User: The target is a RusA family crossover junction endodeoxyribonuclease: MTQSFVIEGRLPSLNDYIKAERATRYAAASMKKTWQGYIAGYIRKHHIKKVTKPVLIYYTHYVHDKRRDRDNISSIAHKFTQDALVLSGILKDDGWDCIVNSYDSWHIDRKHPRIEVTIEEVET

The starting minibinder is: NRRRRRREQRRARRELRRLARAARRAARRARDALAAGDLTDDILFEFRRAVIALFDLLLNSPLTDEDREELVRAIVAFTEELERLQAELIRRQ

Predicted starting complex, target first:
């Protein structure tokens, strides 16, 4: 089974998360909760179904420009999306047995920044 | 200088008040929709976007320490309310 959803807009970067944490730990915790809930909203909107097999996850990033380092974008995107998938009941957890691999690809789209997330169940 | 910094801080405080009002309106719309049985993900997205704007202010604007503390308290409170509303929306599905 292969399923996809779109996270509209721009997620915070790792640098944004660190800045929030340096302000207070409460700001960082709130940022994580806010964005996990945002992603969970798109998971529901796209009617993503619980998986029963290990998955590959493909992240297709459409970024507004090249100013933010890709590693800073992808680390938070992976963390918050995986947590949102677990909290939404789509994945049992984010360990090696559930997520076999993750892949990122990158495009510029100034007018429509987003992340397209594809979840592919793998056969054993 | 000190005069320029104070002007920037006053502008940031005005923006804080504007964005906090917008977040309160979005929260009220979401609460009203829940009570009417009409809460949707789109309504919660509006509330989340309002909170995201408060985060942008926190990270990128020259706030006094007092205003920053006020902003963090507002962010925490709105985030808790979002969590409760999202839990209610999920329960109905």

Where do they meet?

Advisor: On a largely helical stretch of the target, from Asp16 to Lys45. Every structure and binding effect here is computed rather than measured.

The binder's second helix runs from Asp41 and Asp42, paired with target Arg44 and Lys45, past target Tyr38, Trp35 and Met31, to Leu59 beside target Lys19. Its third helix lies alongside, from target Tyr26 to Arg44. Each mutant is built on the incumbent, the best design so far, and compared with it.

User: Predict the consequence of Asp42Arg for target engagement.

Advisor: Probably much weaker engagement. Binder Asp42 forms a salt bridge with target Lys45, whereas the mutant has no reliable placement. Arginine plausibly brings repulsion to this positively charged end of the site.

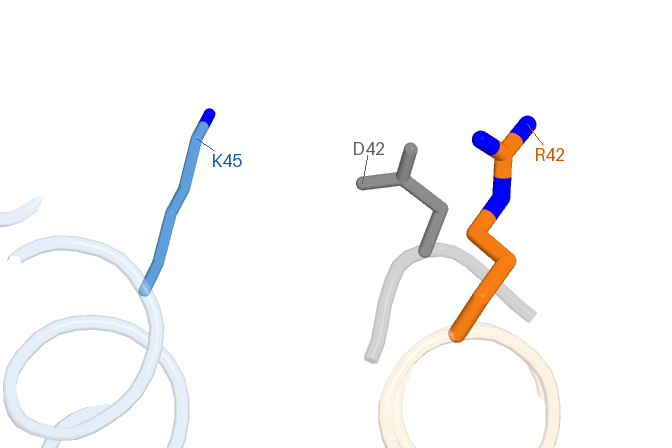
Asp42Arg near target Lys45, with the old side chain gray, the new one orange and target residues blue. Each close-up shows one of several predicted models, with close polar atoms joined by dashes; the discussion ignores those that don't recur across predictions.

User: I'm worried Asp41Arg with Phe55Ile might wreck binding. Should I be?

Advisor: Yes, binding is predicted to worsen greatly. Binder residue 41 loses its salt bridge to target Arg44, residue 55 leaves target Ser30 and Met31, and the binder shifts. Charge repulsion at 41 is plausible, but this pair alone cannot assign blame.

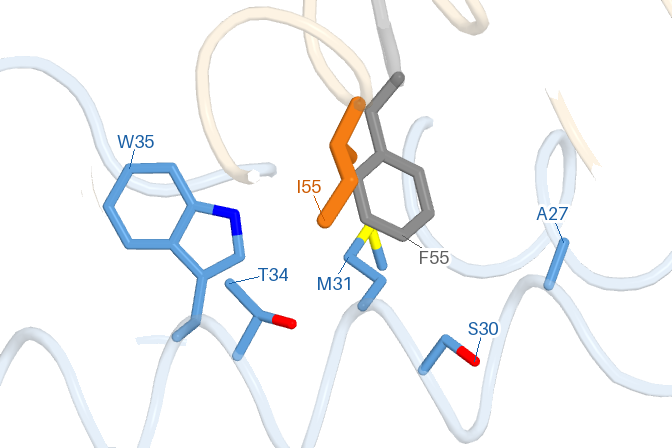
Phe55Ile with target Ser30, Met31, Thr34 and Trp35.

User: Is binding lower or higher after Asp42His with Ile52Val?

Advisor: Much lower, by prediction, with no dependable docking. Histidine removes the charge facing target Lys45, and valine shortens the second-helix side chain resting on target Trp35. Either could matter.

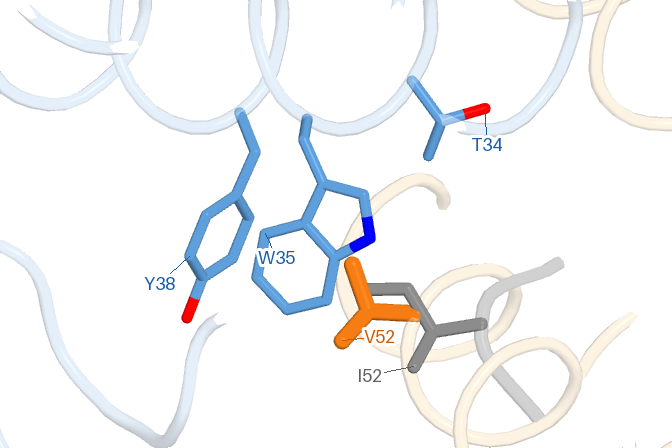
Ile52Val with target Thr34, Trp35 and Tyr38.

User: Does Phe55Ile alone show enhanced affinity over the incumbent?

Advisor: No, predicted affinity is comparable, and the incumbent stays. Isoleucine keeps target Met31 but gives up Ser30, while binder Val51 and Ile52 settle against target Thr34. The ring seems dispensable, which points to Asp41Arg in the earlier pair.

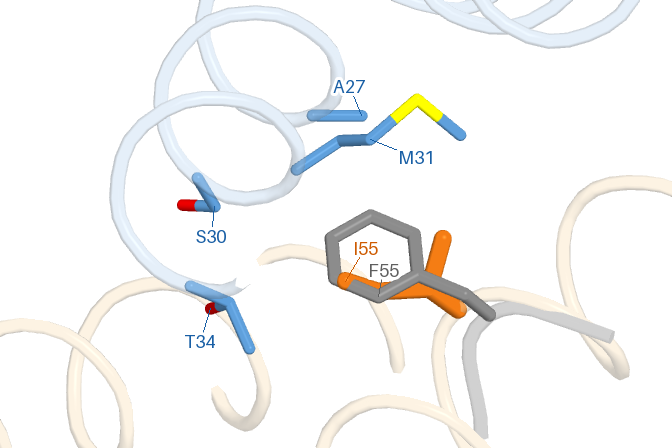
Phe55Ile with target Ala27, Ser30, Met31 and Thr34.

User: What should Gln86Lys do to engagement?

Advisor: Probably weaken it. Gln86, on the binder's third helix, lies against target Gly37 and Arg44. Lysine finds no lasting partner, and binder Ile90 also loses Arg44. A positive charge may be unwelcome so near that arginine.

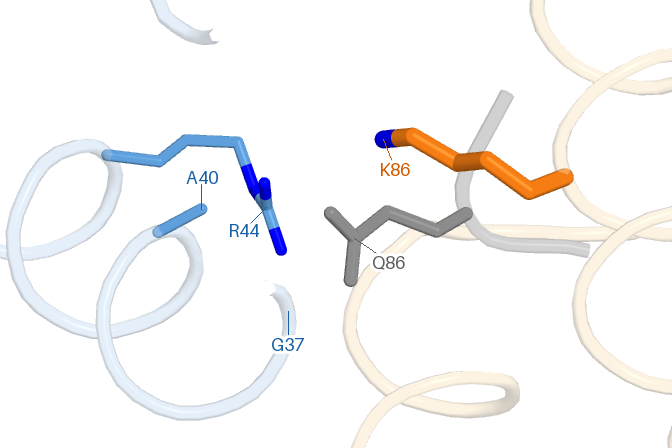
Gln86Lys with target Gly37, Ala40 and Arg44.

User: Should I worry about Leu59Val with Gln86Arg?

Advisor: Yes, predicted binding is far worse, and the complex is uncertain. Binder Leu59 originally touches target Asp16, Lys19 and Ala20, and valine has less reach. Arginine at 86 repeats the positive charge near target Arg44, making it a suspect, though it isn't isolated.

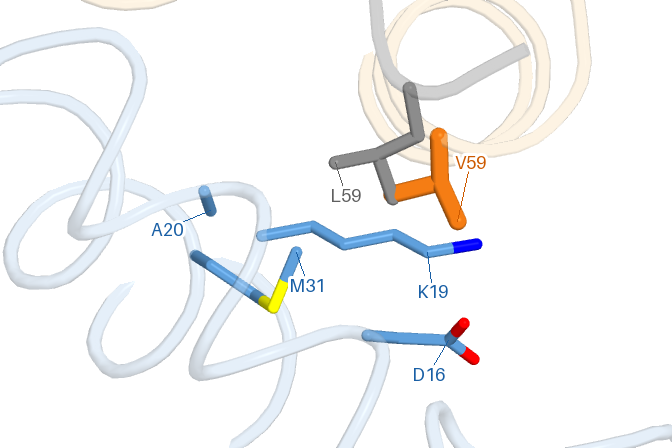
Leu59Val with target Asp16, Lys19, Ala20 and Met31.

User: Is binding lower or higher after Asp41Tyr with Leu58Val?

Advisor: Far lower in the model, with no trustworthy arrangement. A bulky ring replaces the binder's salt bridge to target Arg44, while Leu58, which only grazes target Ala27, becomes a residue less suited to helices. Their effects can't be separated.

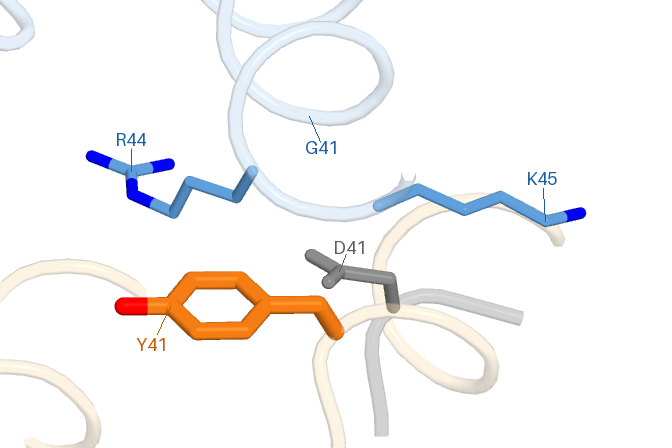
Asp41Tyr with target Gly41, Arg44 and Lys45.

User: Does Ile52Val alone improve on the incumbent's affinity?

Advisor: No, predicted affinity is greatly diminished, and the binder has no reliable placement. Valine is just one carbon smaller, so binder Ile52's reach to target Trp35 appears important. This mutation could account for the earlier result with Asp42His, leaving histidine's effect unknown.

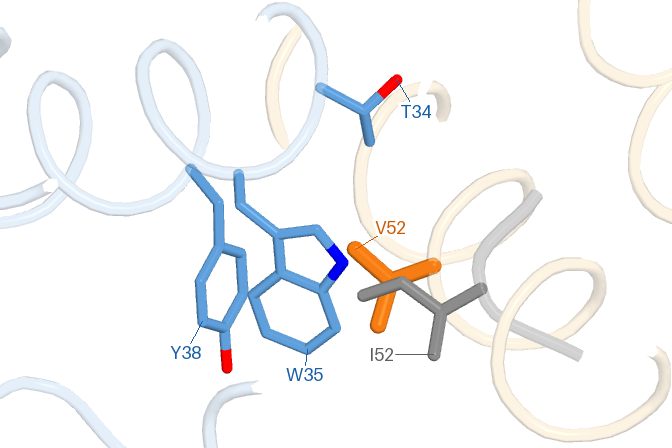
Ile52Val with target Thr34, Trp35 and Tyr38.

User: Predict the consequence of Phe45Tyr with Val51Leu.

Advisor: Probably much weaker engagement. Binder Phe45 nestles among target Tyr38, Gly41 and Tyr42, whereas tyrosine only brushes the two rings. Leu51 makes fuller contact with target Thr34, yet the pair loses. The added hydroxyl may fit poorly, though it isn't tested alone.

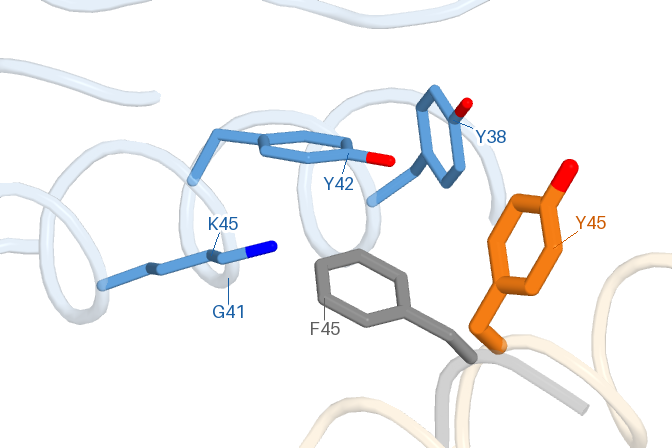
Phe45Tyr with target Tyr38, Gly41, Tyr42 and Lys45.

User: Could Asp41Leu with Phe55Leu wreck binding?

Advisor: No, it should enhance it, and this mutant becomes the incumbent. Binder Leu41 trades the salt bridge for packing against target Arg44 and Lys45, whose long carbon stems can accommodate a nonpolar neighbor. Leu55 keeps target Met31 and exchanges Ser30 for Thr34. Both mutations carry forward and share the credit.

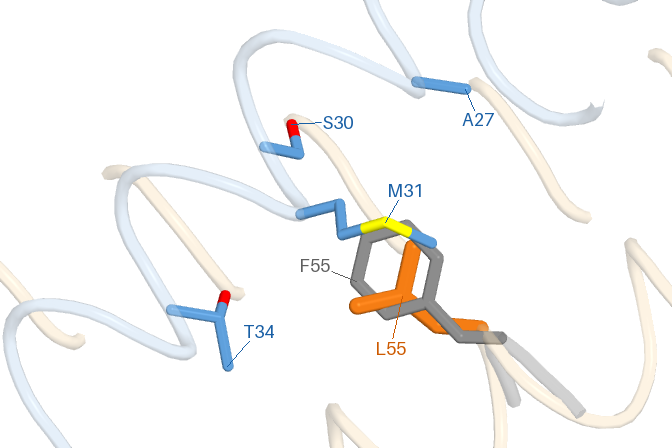
Phe55Leu with target Ala27, Ser30, Met31 and Thr34.

User: Is binding lower or higher after Phe45Leu with Leu55Met?

Advisor: Much lower, as predicted. Binder Leu45 keeps target Tyr38 and Tyr42 but misses Gly41, while Met55 adds target Ser30. A flat ring may cover the glycine better, but the contacts don't explain so large a drop.

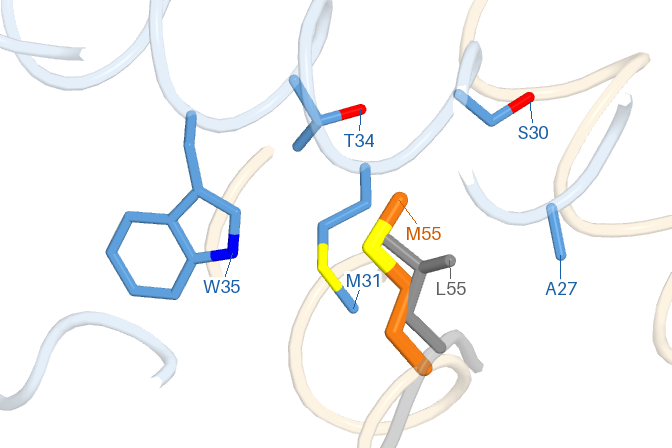
Leu55Met with target Ser30, Met31, Thr34 and Trp35.

User: Does Arg48Lys with Val76Pro enhance affinity?

Advisor: No, modelled affinity falls sharply, with no credible docking. In the incumbent, binder Arg48 hydrogen-bonds to target Thr34's backbone and lies along Gly37 and Tyr38, while Val76 touches target Tyr26. Proline could disrupt the binder's third helix, though lysine may also contribute.

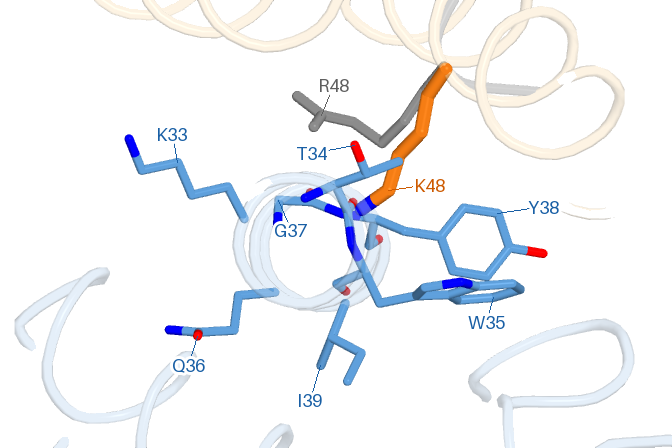
Arg48Lys, with the mutant laid onto the incumbent's pose, near target Thr34, Gly37 and Tyr38.

User: What do you expect from Leu59Val with Arg68Gln?

Advisor: Probably stronger engagement, and both mutations enter the new incumbent. Binder Val59 keeps target Asp16 and Lys19 but loses the hydrogen bond to Lys19. On the third helix, Arg68 has no stable partner, whereas glutamine skims target Ala23. Binder Leu58 and Val72 gain target Ala23 and Ala27, respectively.

Trimming both side chains may let this end sit closer, though neither is isolated. Valine's acceptability here also casts more suspicion on Gln86Arg earlier.

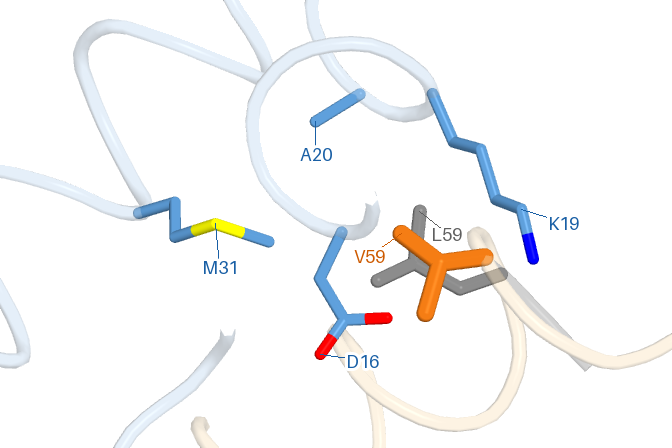
Leu59Val with target Asp16, Lys19, Ala20 and Met31.

User: I'm worried about Val59Leu with Thr79Tyr. Should I be?

Advisor: Yes, binding is predicted to worsen greatly, leaving the placement uncertain. Binder Thr79 sits against target Ser30 and Lys33 and hydrogen-bonds to Thr34. Since earlier incumbents accommodate Leu59, the likelier cause is a rigid ring crowding position 79.

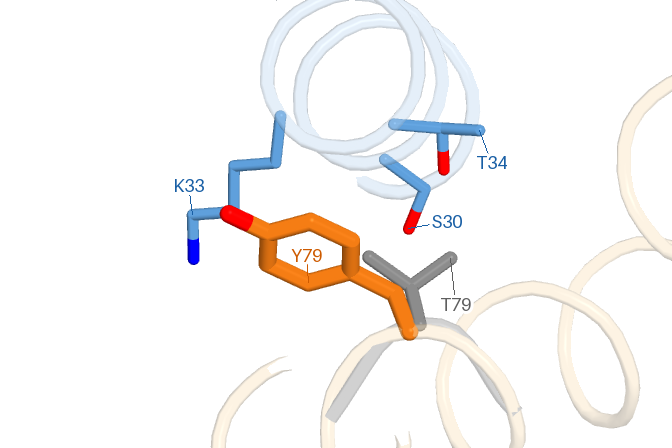
Thr79Tyr, with the mutant laid onto the incumbent's pose, near target Ser30, Lys33 and Thr34.

User: Is binding lower or higher after Arg48Tyr?

Advisor: Higher, by prediction, so Tyr48 joins the incumbent. It loses arginine's backbone hydrogen bond but still covers target Thr34, Gly37 and Tyr38. Binder Gln86 gains a hydrogen bond to Gly37's backbone, and Ile90 regains target Arg44. Glycine leaves room for a flat ring, and removing a positive charge near Arg44 may help too.

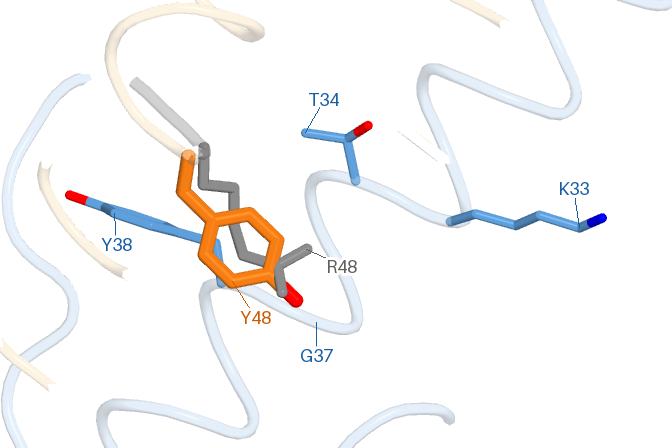
Arg48Tyr with target Lys33, Thr34, Gly37 and Tyr38.

User: Does Val59Glu with Ile75Leu show enhanced affinity?

Advisor: No, computed affinity is greatly diminished. The binder shifts, with Glu59 forming salt bridges to target Arg10 and Arg68 while sitting near the like-charged Asp16. Binder residue 75 loses its faint contact with target Ser30, and Leu41 leaves target Arg44 and Lys45. The new charge may pull the binder out of register, though Leu75 could contribute.

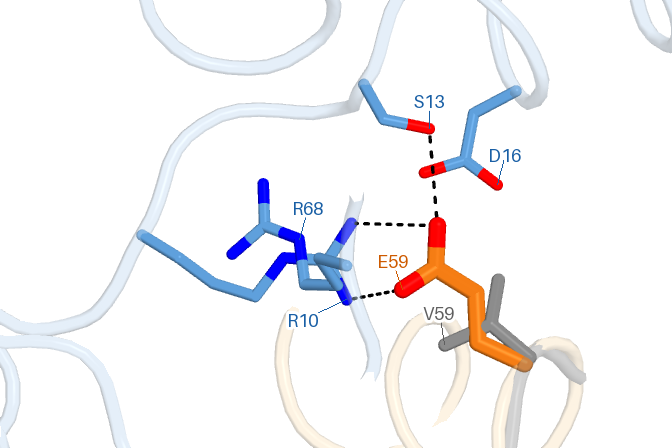
Val59Glu, with the old binder laid onto the new pose, near target Arg10, Ser13, Asp16 and Arg68.

User: Predict the consequence of Glu83Asp with Ile90Val.

Advisor: Probably no change in engagement, so the incumbent stays. On the binder's third helix, the shorter Asp83 hardly reaches target Lys33, while Val90 still meets target Arg44. These positions seem to tolerate trimming.

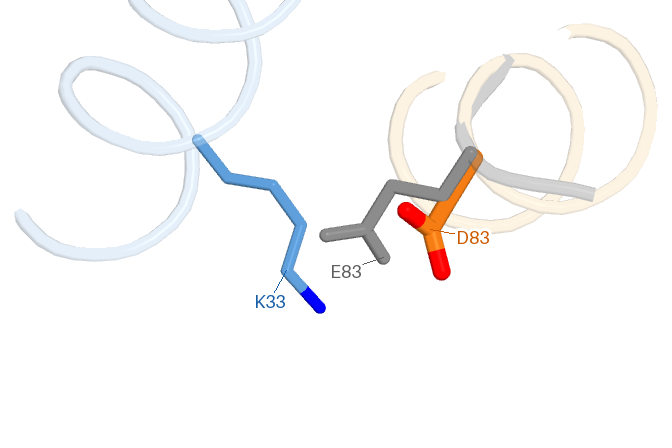
Glu83Asp beside target Lys33.

User: Might Thr79Arg with Gln86Thr wreck binding?

Advisor: No, the prediction leaves binding about the same, and neither mutation is kept. Binder Arg79 hydrogen-bonds to target Ser30 instead of Thr34, despite approaching the positive Lys33. Thr86 loses the bond to target Gly37. Flexible arginine may fit where tyrosine seemingly cannot, although gains and losses could be cancelling.

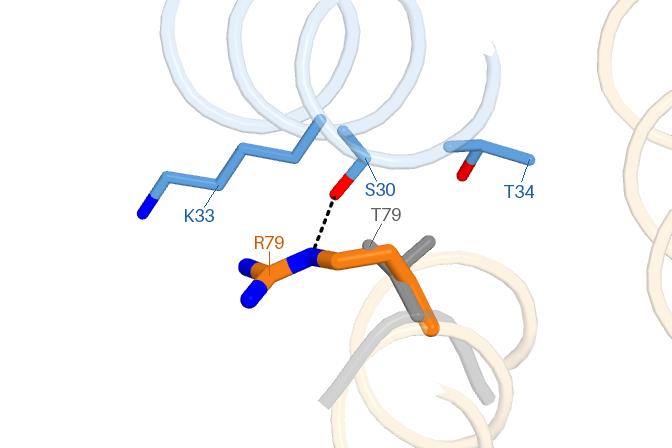
Thr79Arg with target Ser30, Lys33 and Thr34.

User: Which design comes out best overall?

Advisor: The one carrying Asp41Leu, Arg48Tyr, Phe55Leu, Leu59Val and Arg68Gln. It is predicted to bind far better than the start, with a confidently modelled interface.

Its sequence is: NRRRRRREQRRARRELRRLARAARRAARRARDALAAGDLTLDILFEFYRAVIALLDLLVNSPLTDEDQEELVRAIVAFTEELERLQAELIRRQ

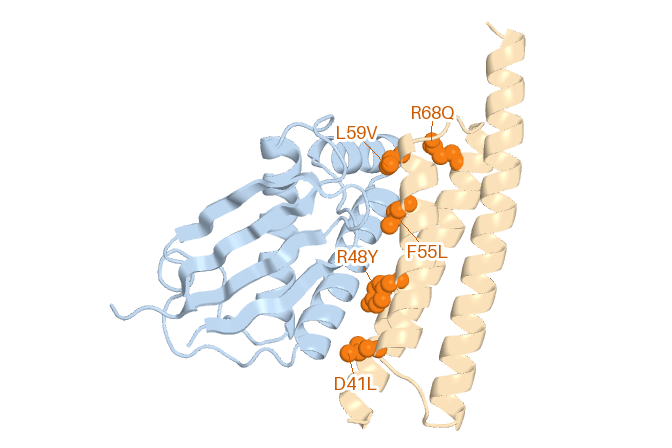
The final complex, with the target pale blue, the binder pale orange and side chains that differ from the start as orange spheres.

User: What does this target want from a binder?

Advisor: The predictions favor a largely nonpolar face on the binder's second helix. That means Phe45 against target Tyr38, Gly41 and Tyr42, Tyr48 over target Gly37, and Ile52 reaching target Trp35. Evidence is most direct at 48 and 52, where mutations are tested singly. Around them, aliphatic side chains suit: Leu41 along target Arg44 and Lys45, Leu55 on Met31, and Val59 by Lys19.

The third helix adds neutral Gln68 and small Val72 against target Ala23 and Ala27, Val76 at target Tyr26, and polar contacts from Thr79 and Gln86. Positions 83 and 90 seem forgiving.

The predictions argue against shortening binder Ile52 or adding positive charge near target Arg44 and Lys45, from position 42, 86 or probably 41. On evidence from paired mutations only, they also disfavor replacing Phe45, or introducing tyrosine at 41 or 79, glutamate at 59, or proline in the third helix.